Researcher: The binder covers a helical face and an adjoining loop of a CdiI immunity protein domain-containing protein from Pseudidiomarina, a surface mixing aromatic and charged side chains.

The target is: MTESTNEEQYERLWLRISRAFFKSDPMNTGCQENECFDEYERIADAATHYVLEGSSEAQAVRQALEDSFGDWVTDDNVAAVMDYLRA

The starting antibody Fv is: VH: EVQLVESGGGLVQPGGSLRLSCAASGFTSRSSAGHWVRQAPGKGLEWVASIATFLDFTSYADSVKGRFTISADTSKNTAYLQMNSLRAEDTAVYYCARNPRYHSGLRFSLNVLDYWGQGTLVTVSS VL: DIQMTQSPSSLSASVGDRVTITCRASQSIKNDLAWYQQKPGKAPKLLIYSASNLVSGVPSRFSGSRSGTDFTLTISSLQPEDFATYYCQQEKSPLTFGQGTKVEIK

Predicted complex (target, then binder):
Amino acid sequence: MTESTNEEQYERLWLRISRAFFKSDPMNTGCQENECFDEYERIADAATHYVLEGSSEAQAVRQALEDSFGDWVTDDNVAAVMDYLRA
Amino acid sequence: EVQLVESGGGLVQPGGSLRLSCAASGFTSRSSAGHWVRQAPGKGLEWVASIATFLDFTSYADSVKGRFTISADTSKNTAYLQMNSLRAEDTAVYYCARNPRYHSGLRFSLNVLDYWGQGTLVTVSS
Amino acid sequence: DIQMTQSPSSLSASVGDRVTITCRASQSIKNDLAWYQQKPGKAPKLLIYSASNLVSGVPSRFSGSRSGTDFTLTISSLQPEDFATYYCQQEKSPLTFGQGTKVEIK
Repeated sequence: MTESTNEEQYERLWLRISRAFFKSDPMNTGCQENECFDEYERIADAATHYVLEGSSEAQAVRQALEDSFGDWVTDDNVAAVMDYLRA
Repeated sequence: EVQLVESGGGLVQPGGSLRLSCAASGFTSRSSAGHWVRQAPGKGLEWVASIATFLDFTSYADSVKGRFTISADTSKNTAYLQMNSLRAEDTAVYYCARNPRYHSGLRFSLNVLDYWGQGTLVTVSS
Repeated sequence: DIQMTQSPSSLSASVGDRVTITCRASQSIKNDLAWYQQKPGKAPKLLIYSASNLVSGVPSRFSGSRSGTDFTLTISSLQPEDFATYYCQQEKSPLTFGQGTKVEIK
């Protein structure tokens, strides 16, 4: 019965990552203006799994963005998210 | 056991106000979003408002913007819907609902409404 | 906003029948669709999320599937307790519901 402890670890990480994505809006989707608060939630789920599998937070954020946006992802996009995560 | 209990419904005249409450018990997830969904008599389900406190964000259906305000007191595990300038078309059963983001086995979902209250009736009539 | 067109609005079927209810999204929503059952006087109950994931405790005669923007709820062998109204809901903000399908047992 490790699921509840794993769920707590997952939830804490996902909350932090999801908030960083939403607040920074790194791909300039307009998610705040358009009231699409869930815009990055699935991307944050992917990043959370990458971290739990051993990636650094920066690597996880980059990979999760690249999974959805491909070659459009820049260093500045990743840095925008990381500024919120490091704060 | 998760329970959501709405309260505050009743009969009100057009232009009046009501405040609905949704008290949660057995549910402590901070990743969940709170939602209000209404159902006019004999009609379908209509989303009204959402609150994601972990993002400091609220959103509203166009039909209620400027009149309704959703809020939450996380220390009391309670969400609220302040309804002002009520109209006859606001007559409905109002449900609160929560989505925890995660299901068994850490399966992620977007705004899936796992938990619902019993509903509280709001009647707006002269 | 993403509009959900649900059909039929009502149907009558006999116990044991295979019942199919459809929703069409006005744009791509991938698998982000939930199905609910609502019995008279009760709150809706989640049956299926993410198009095809059956909620624990929901009978296995319920299933969901997707083809493009078309989504289907299937009851493989209708039971008397399946008398209810069924709604689809697309899962992105802002949430939108189909108009419902009333299933009558006869």

Modeller: All structures and binding outcomes here are predictions, untested by experiment. Numbering runs sequentially along each chain, and binder residues are marked heavy or light. Each trial builds on the best design so far, and only improvements carry forward.

Researcher: Heavy Ser50 and light Ser93 both touch target Phe37, and the latter's backbone hydrogen-bonds to target Asp38. Is binding predicted tighter or looser after heavy Ser50→Asp/light Ser93→Gly?

Modeller: Looser. No reliable pose emerges, so the new contacts are unknown. Adding negative charge beside an acidic loop could hurt, as could glycine's flexibility.

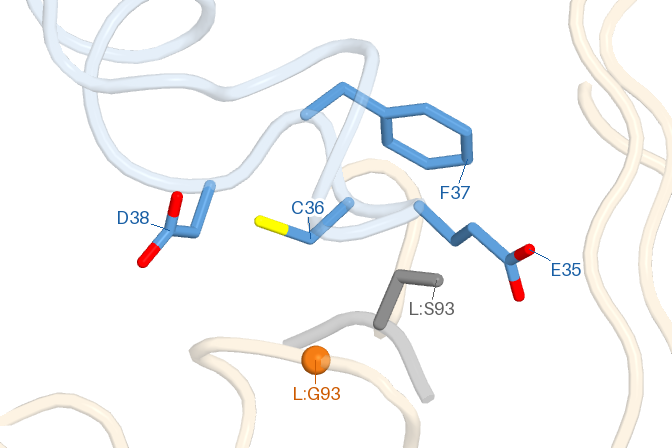
Light Ser93→Gly near target Phe37 and Asp38, with the old side chain gray, the new orange and target residues blue. Only one of the repeated predictions is pictured each time, with dashes for its possible hydrogen bonds; the text follows the consensus of the predictions, so the two can differ.

Researcher: Heavy Tyr102, in CDR-H3, rests against target Tyr10. What is the expected affinity change for Tyr102→Met?

Modeller: None to speak of. Methionine touches target Tyr10 and Glu7, suggesting that this contact needs no aromatic ring.

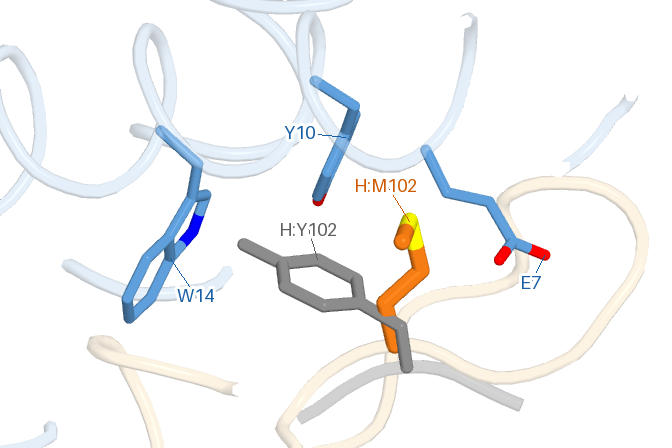
Heavy Tyr102→Met with target Glu7, Tyr10 and Trp14.

Researcher: Heavy Ser29 hydrogen-bonds to target Glu11, and light Lys92 grazes target Asp38. What is the predicted verdict on heavy Ser29→Lys/light Lys92→Arg?

Modeller: Neutral; modelled binding is flat. Both new side chains only brush those acids, and neither forms a salt bridge.

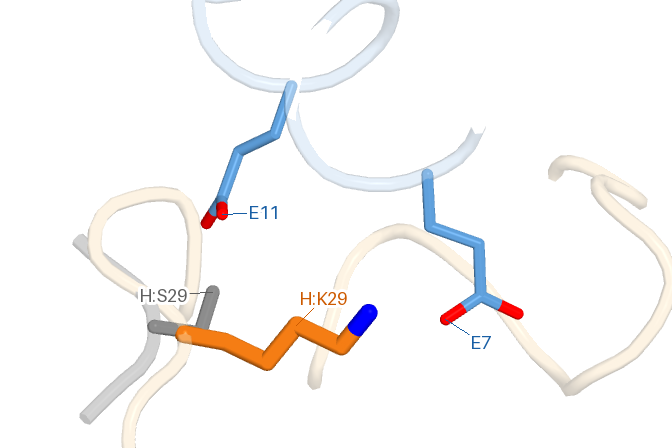
Heavy Ser29→Lys with target Glu7 and Glu11.

Researcher: Heavy Phe54, in CDR-H2, lies against target Trp14 and Leu15, its backbone bonded to target Arg19. Tighter or looser after Phe54→Tyr?

Modeller: Tighter, by prediction, so it carries forward. Tyrosine keeps those contacts and adds a hydrogen bond to target Glu41. A ring tipped with a hydroxyl probably suits this hydrophobic patch with its acidic rim.

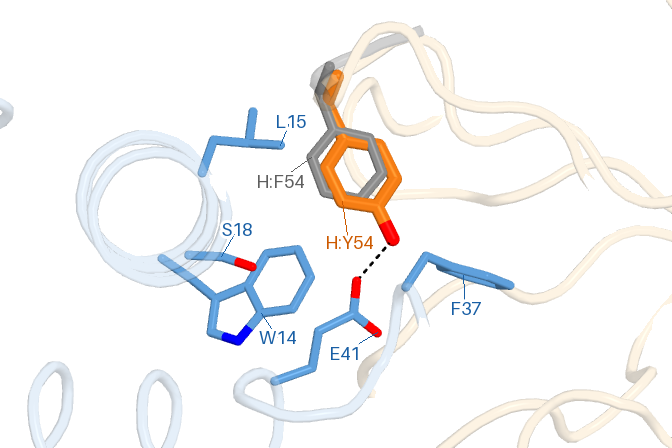
Heavy Phe54→Tyr with target Trp14, Leu15 and Glu41.

Researcher: Heavy Leu106 touches target Glu7 and Tyr10. How is affinity expected to change with Leu106→Ile?

Modeller: Hardly at all. Isoleucine makes no lasting contact, while heavy Leu110 picks up target Arg42. The lost packing may be minor or compensated.

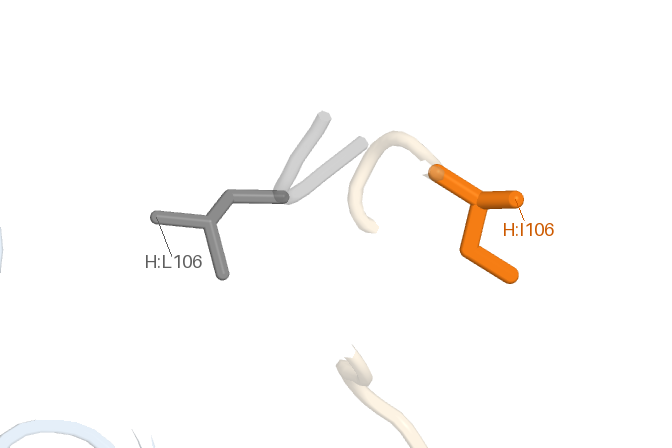
Heavy Leu106→Ile, with the old binder laid onto the new pose and no target residue near enough to draw.

Researcher: Heavy Leu110 only skims target Asp38, Glu41 and Arg42 in the best design so far. Your verdict on Leu110→Phe?

Modeller: Unfavourable; predicted binding goes down. The ring meets target Trp14, Glu41 and Arg42, but heavy Leu55 loses its backbone bond to target Lys23, and like charges approach elsewhere. The extra bulk may shift the binder.

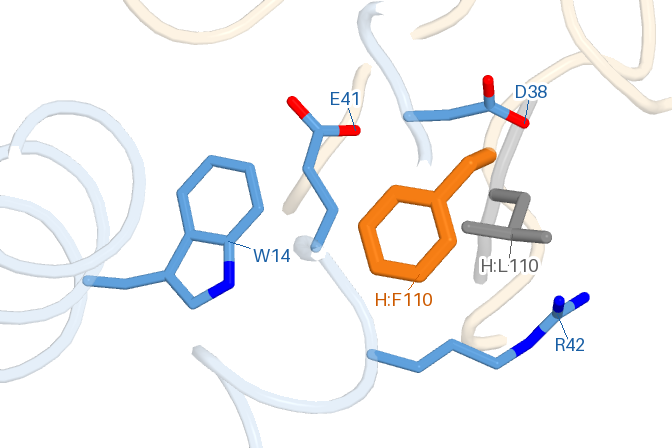
Heavy Leu110→Phe with target Trp14, Glu41 and Arg42.

Researcher: Heavy Tyr54 contacts target Trp14, Leu15, Arg19 and Glu41. Tighter or looser after Tyr54→Arg?

Modeller: Looser, as modelled. Arginine retains target Leu15 and the backbone bond to Arg19 but loses Trp14 and Glu41. Its charge apparently cannot substitute for the ring's fit.

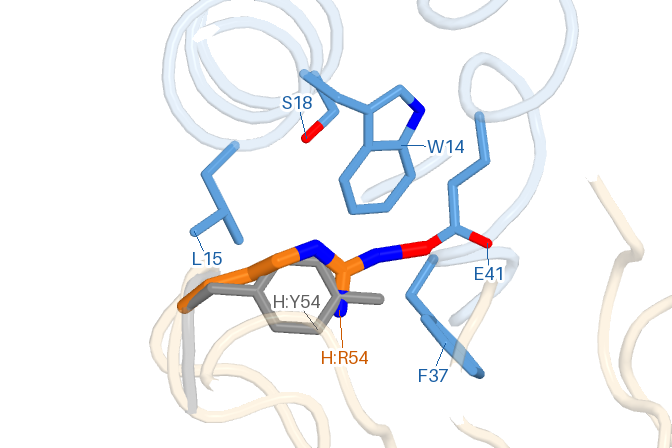
Heavy Tyr54→Arg with target Trp14, Leu15 and Glu41.

Researcher: Next door, heavy Leu55 touches target Arg19, Phe22 and Phe37, its backbone bonded to Lys23. What affinity change is expected for heavy Tyr54→Val/Leu55→Tyr?

Modeller: Essentially none. Valine gives up target Trp14 and Glu41, while heavy Tyr55 keeps leucine's contacts and hydrogen-bonds to target Ser18 and Glu41. One tyrosine may make up for the other.

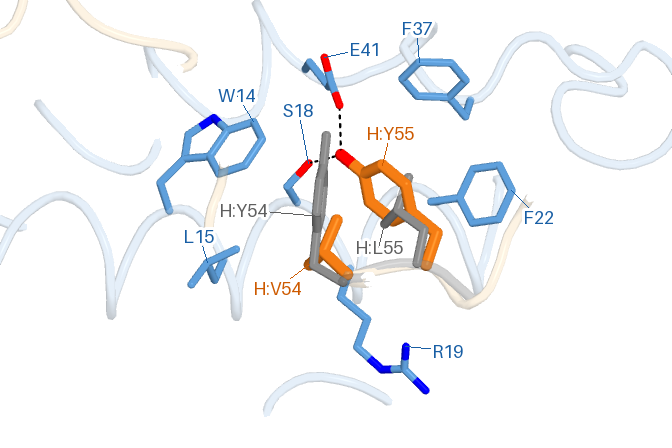
Heavy Tyr54→Val/Leu55→Tyr with target Trp14, Ser18, Phe22 and Glu41.

Researcher: Heavy Ser31, in CDR-H1, hydrogen-bonds to target Glu11 and touches Trp14 and Leu15. Heavy Tyr102 now meets target Glu7 and Tyr10. Your verdict on heavy Ser31→Ala/Tyr102→Pro?

Modeller: Favourable; predicted binding goes up, and both carry forward. Alanine has no steady contact, and proline sits against target Tyr10 and Trp14. CDR-H1 loses its bonds to target Glu11, which heavy Arg101 now touches, and heavy Tyr54 loses its bond to target Glu41. Proline may stiffen CDR-H3 into a better fit, but neither replacement can be credited alone.

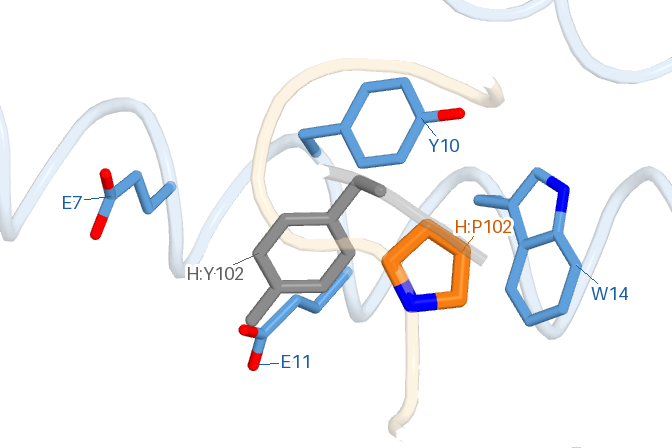
Heavy Tyr102→Pro with target Tyr10, Glu11 and Trp14.

Researcher: Heavy Thr58 has no regular target contact, and the backbone of heavy Ser104 bonds to target His49. Tighter or looser after heavy Thr58→Ala/Ser104→Arg?

Modeller: Much looser, by prediction. Alanine stays clear of the target, and arginine lies against target Tyr10 and His49. Heavy Pro102 loses target Tyr10, and heavy His103 its bond to target Glu11. This pair cannot show which replacement is responsible.

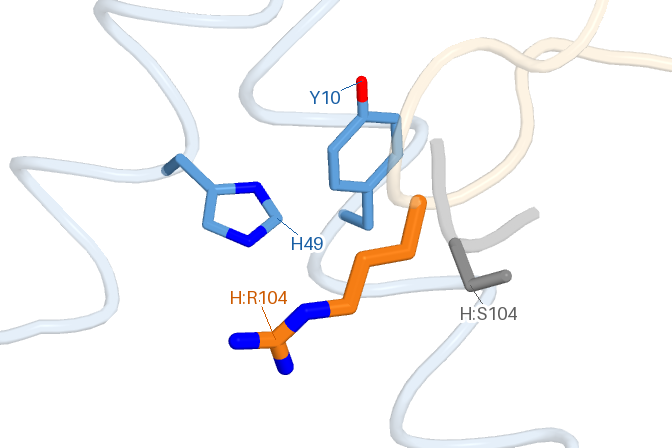
Heavy Ser104→Arg with target Tyr10 and His49.

Researcher: What is the expected affinity change for heavy Thr58→Ala alone, at that noncontacting position?

Modeller: A large decrease, so the previous drop needs no arginine to explain it. Heavy Pro102 and His103 lose the same contacts. Alanine itself touches no target residue; threonine's branched side chain may brace CDR-H2.

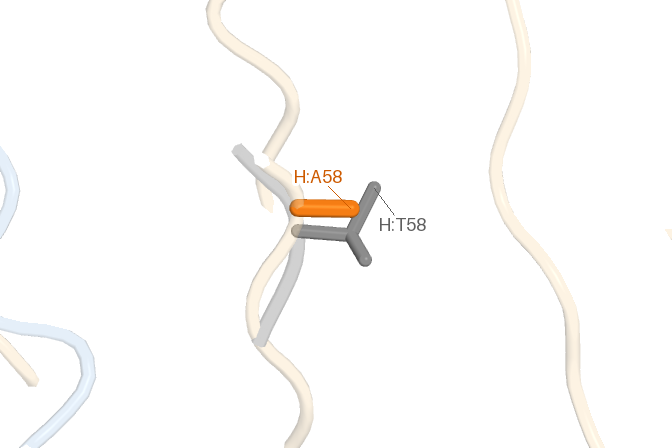
Heavy Thr58→Ala, with no target residue near enough to draw.

Researcher: Heavy Phe57 nestles against target Phe22, Glu35 and Phe37. Your verdict on Phe57→His?

Modeller: Unfavourable; modelled binding falls. Histidine keeps both phenylalanines but loses target Glu35, and heavy His35, Leu110 and Asn111 slip off target Phe37. A smaller, more polar ring probably supports this cluster less well.

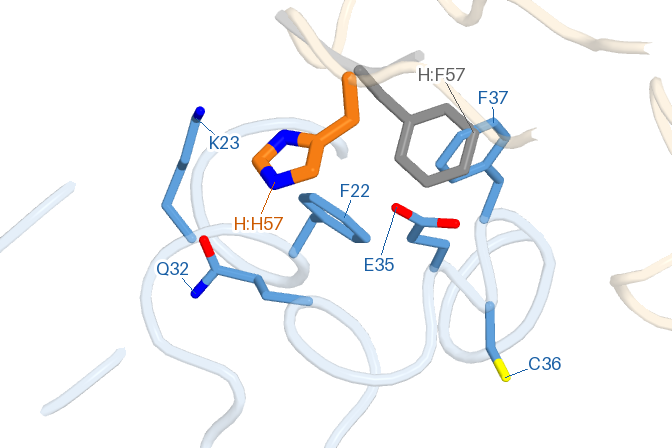
Heavy Phe57→His with target Phe22, Glu35 and Phe37.

Researcher: Heavy Ser59 touches target Glu35. Tighter or looser after Ser59→Lys?

Modeller: Far looser in the prediction, although lysine forms a salt bridge with target Glu35. The contacts don't explain the drop.

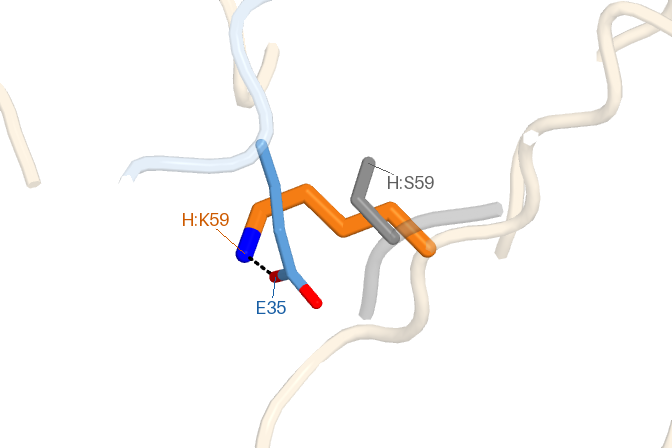
Heavy Ser59→Lys with target Glu35.

Researcher: Heavy Leu110 now lies against target Trp14 and Phe37, its backbone bonded to Glu41. What affinity change is expected for Leu110→Tyr?

Modeller: A steep decrease. Tyrosine hydrogen-bonds to target Tyr10 and Asp45 and still touches Trp14, but loses Phe37 and the backbone bond. As with phenylalanine, a ring here seems too bulky to leave neighbouring contacts intact.

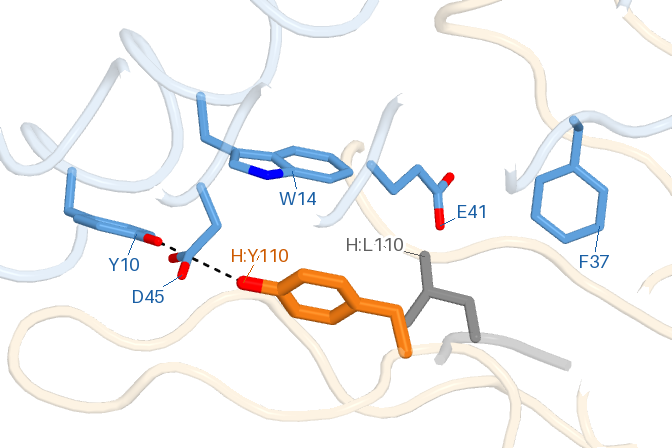
Heavy Leu110→Tyr with target Tyr10, Trp14, Phe37 and Asp45.

Researcher: Heavy Ser109 hydrogen-bonds to target Glu41. Your verdict on Ser109→Ile?

Modeller: Strongly unfavourable; predicted binding drops sharply. Isoleucine bonds to target Glu41 only through its backbone, and heavy Arg101 loses its packing against target Glu11. A small hydroxyl probably suits the acid better than a bulky hydrocarbon.

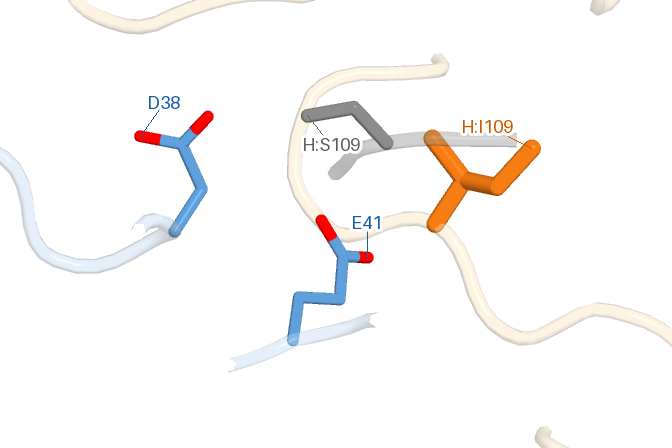
Heavy Ser109→Ile with target Asp38 and Glu41.

Researcher: In CDR-L3, light Glu91 grazes target Asp38 and Arg42, while light Ser93 touches target Cys36 and hydrogen-bonds to Asp38. Tighter or looser after light Glu91→Gln/Ser93→Thr?

Modeller: Much looser, as modelled. Glutamine makes no lasting contact. Threonine keeps serine's contacts and adds target Glu35 and Phe37, but heavy His35 loses target Phe37. Crowding by the added methyl or loss of the charge could be responsible.

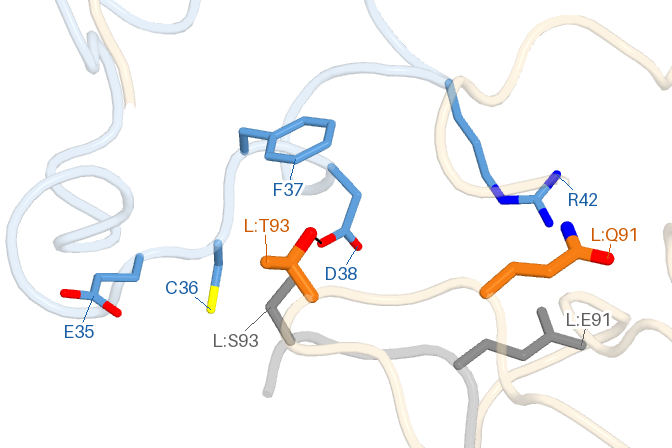
Light Glu91→Gln/Ser93→Thr with target Cys36, Phe37, Asp38 and Arg42.

Researcher: Which design is best overall?

Modeller: The one carrying heavy Ser31→Ala/Phe54→Tyr/Tyr102→Pro. It is predicted to bind far better than the start, with moderate confidence in the interface.

Its sequence is: VH: EVQLVESGGGLVQPGGSLRLSCAASGFTSRASAGHWVRQAPGKGLEWVASIATYLDFTSYADSVKGRFTISADTSKNTAYLQMNSLRAEDTAVYYCARNPRPHSGLRFSLNVLDYWGQGTLVTVSS VL: DIQMTQSPSSLSASVGDRVTITCRASQSIKNDLAWYQQKPGKAPKLLIYSASNLVSGVPSRFSGSRSGTDFTLTISSLQPEDFATYYCQQEKSPLTFGQGTKVEIK

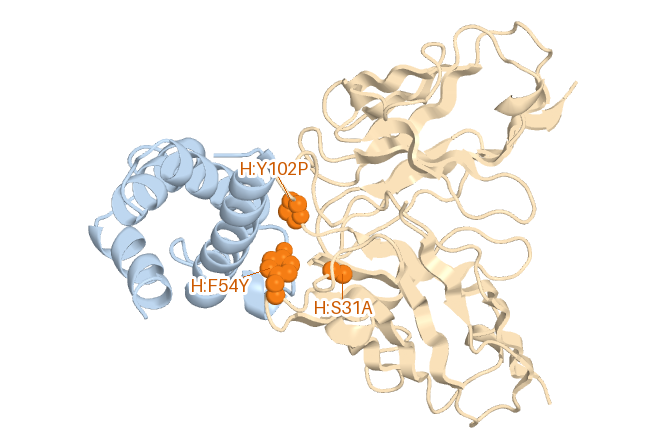
The final complex, with the target pale blue, the binder pale orange and side chains differing from the start as orange spheres.

Researcher: What does this target want from a binder?

Modeller: The predictions favour close hydrophobic packing around target Trp14, Phe22 and Phe37, supplied by tyrosine at heavy 54, leucine at heavy 55 and 110, and phenylalanine at heavy 57. They also favour heavy Ala31 and Pro102 as a pair, with the proline against target Tyr10 and Trp14.

Around that core, they favour keeping serine at heavy 109 for target Glu41, serine at heavy 59, and threonine at heavy 58 despite its lack of contact. Light Ser93 bonds to target Asp38, though it is only ever replaced in pairs. Modelled salt bridges, never directly probed, join heavy Asp56 to target Arg19 and Lys23, heavy Lys65 to target Glu35, heavy Arg101 to target Glu11, and light Asp32 to target Arg42.

The predictions argue against aromatic rings at heavy 110, histidine at heavy 57, isoleucine at heavy 109, and adding positive charge at heavy 54 or 59 merely because an acid lies nearby.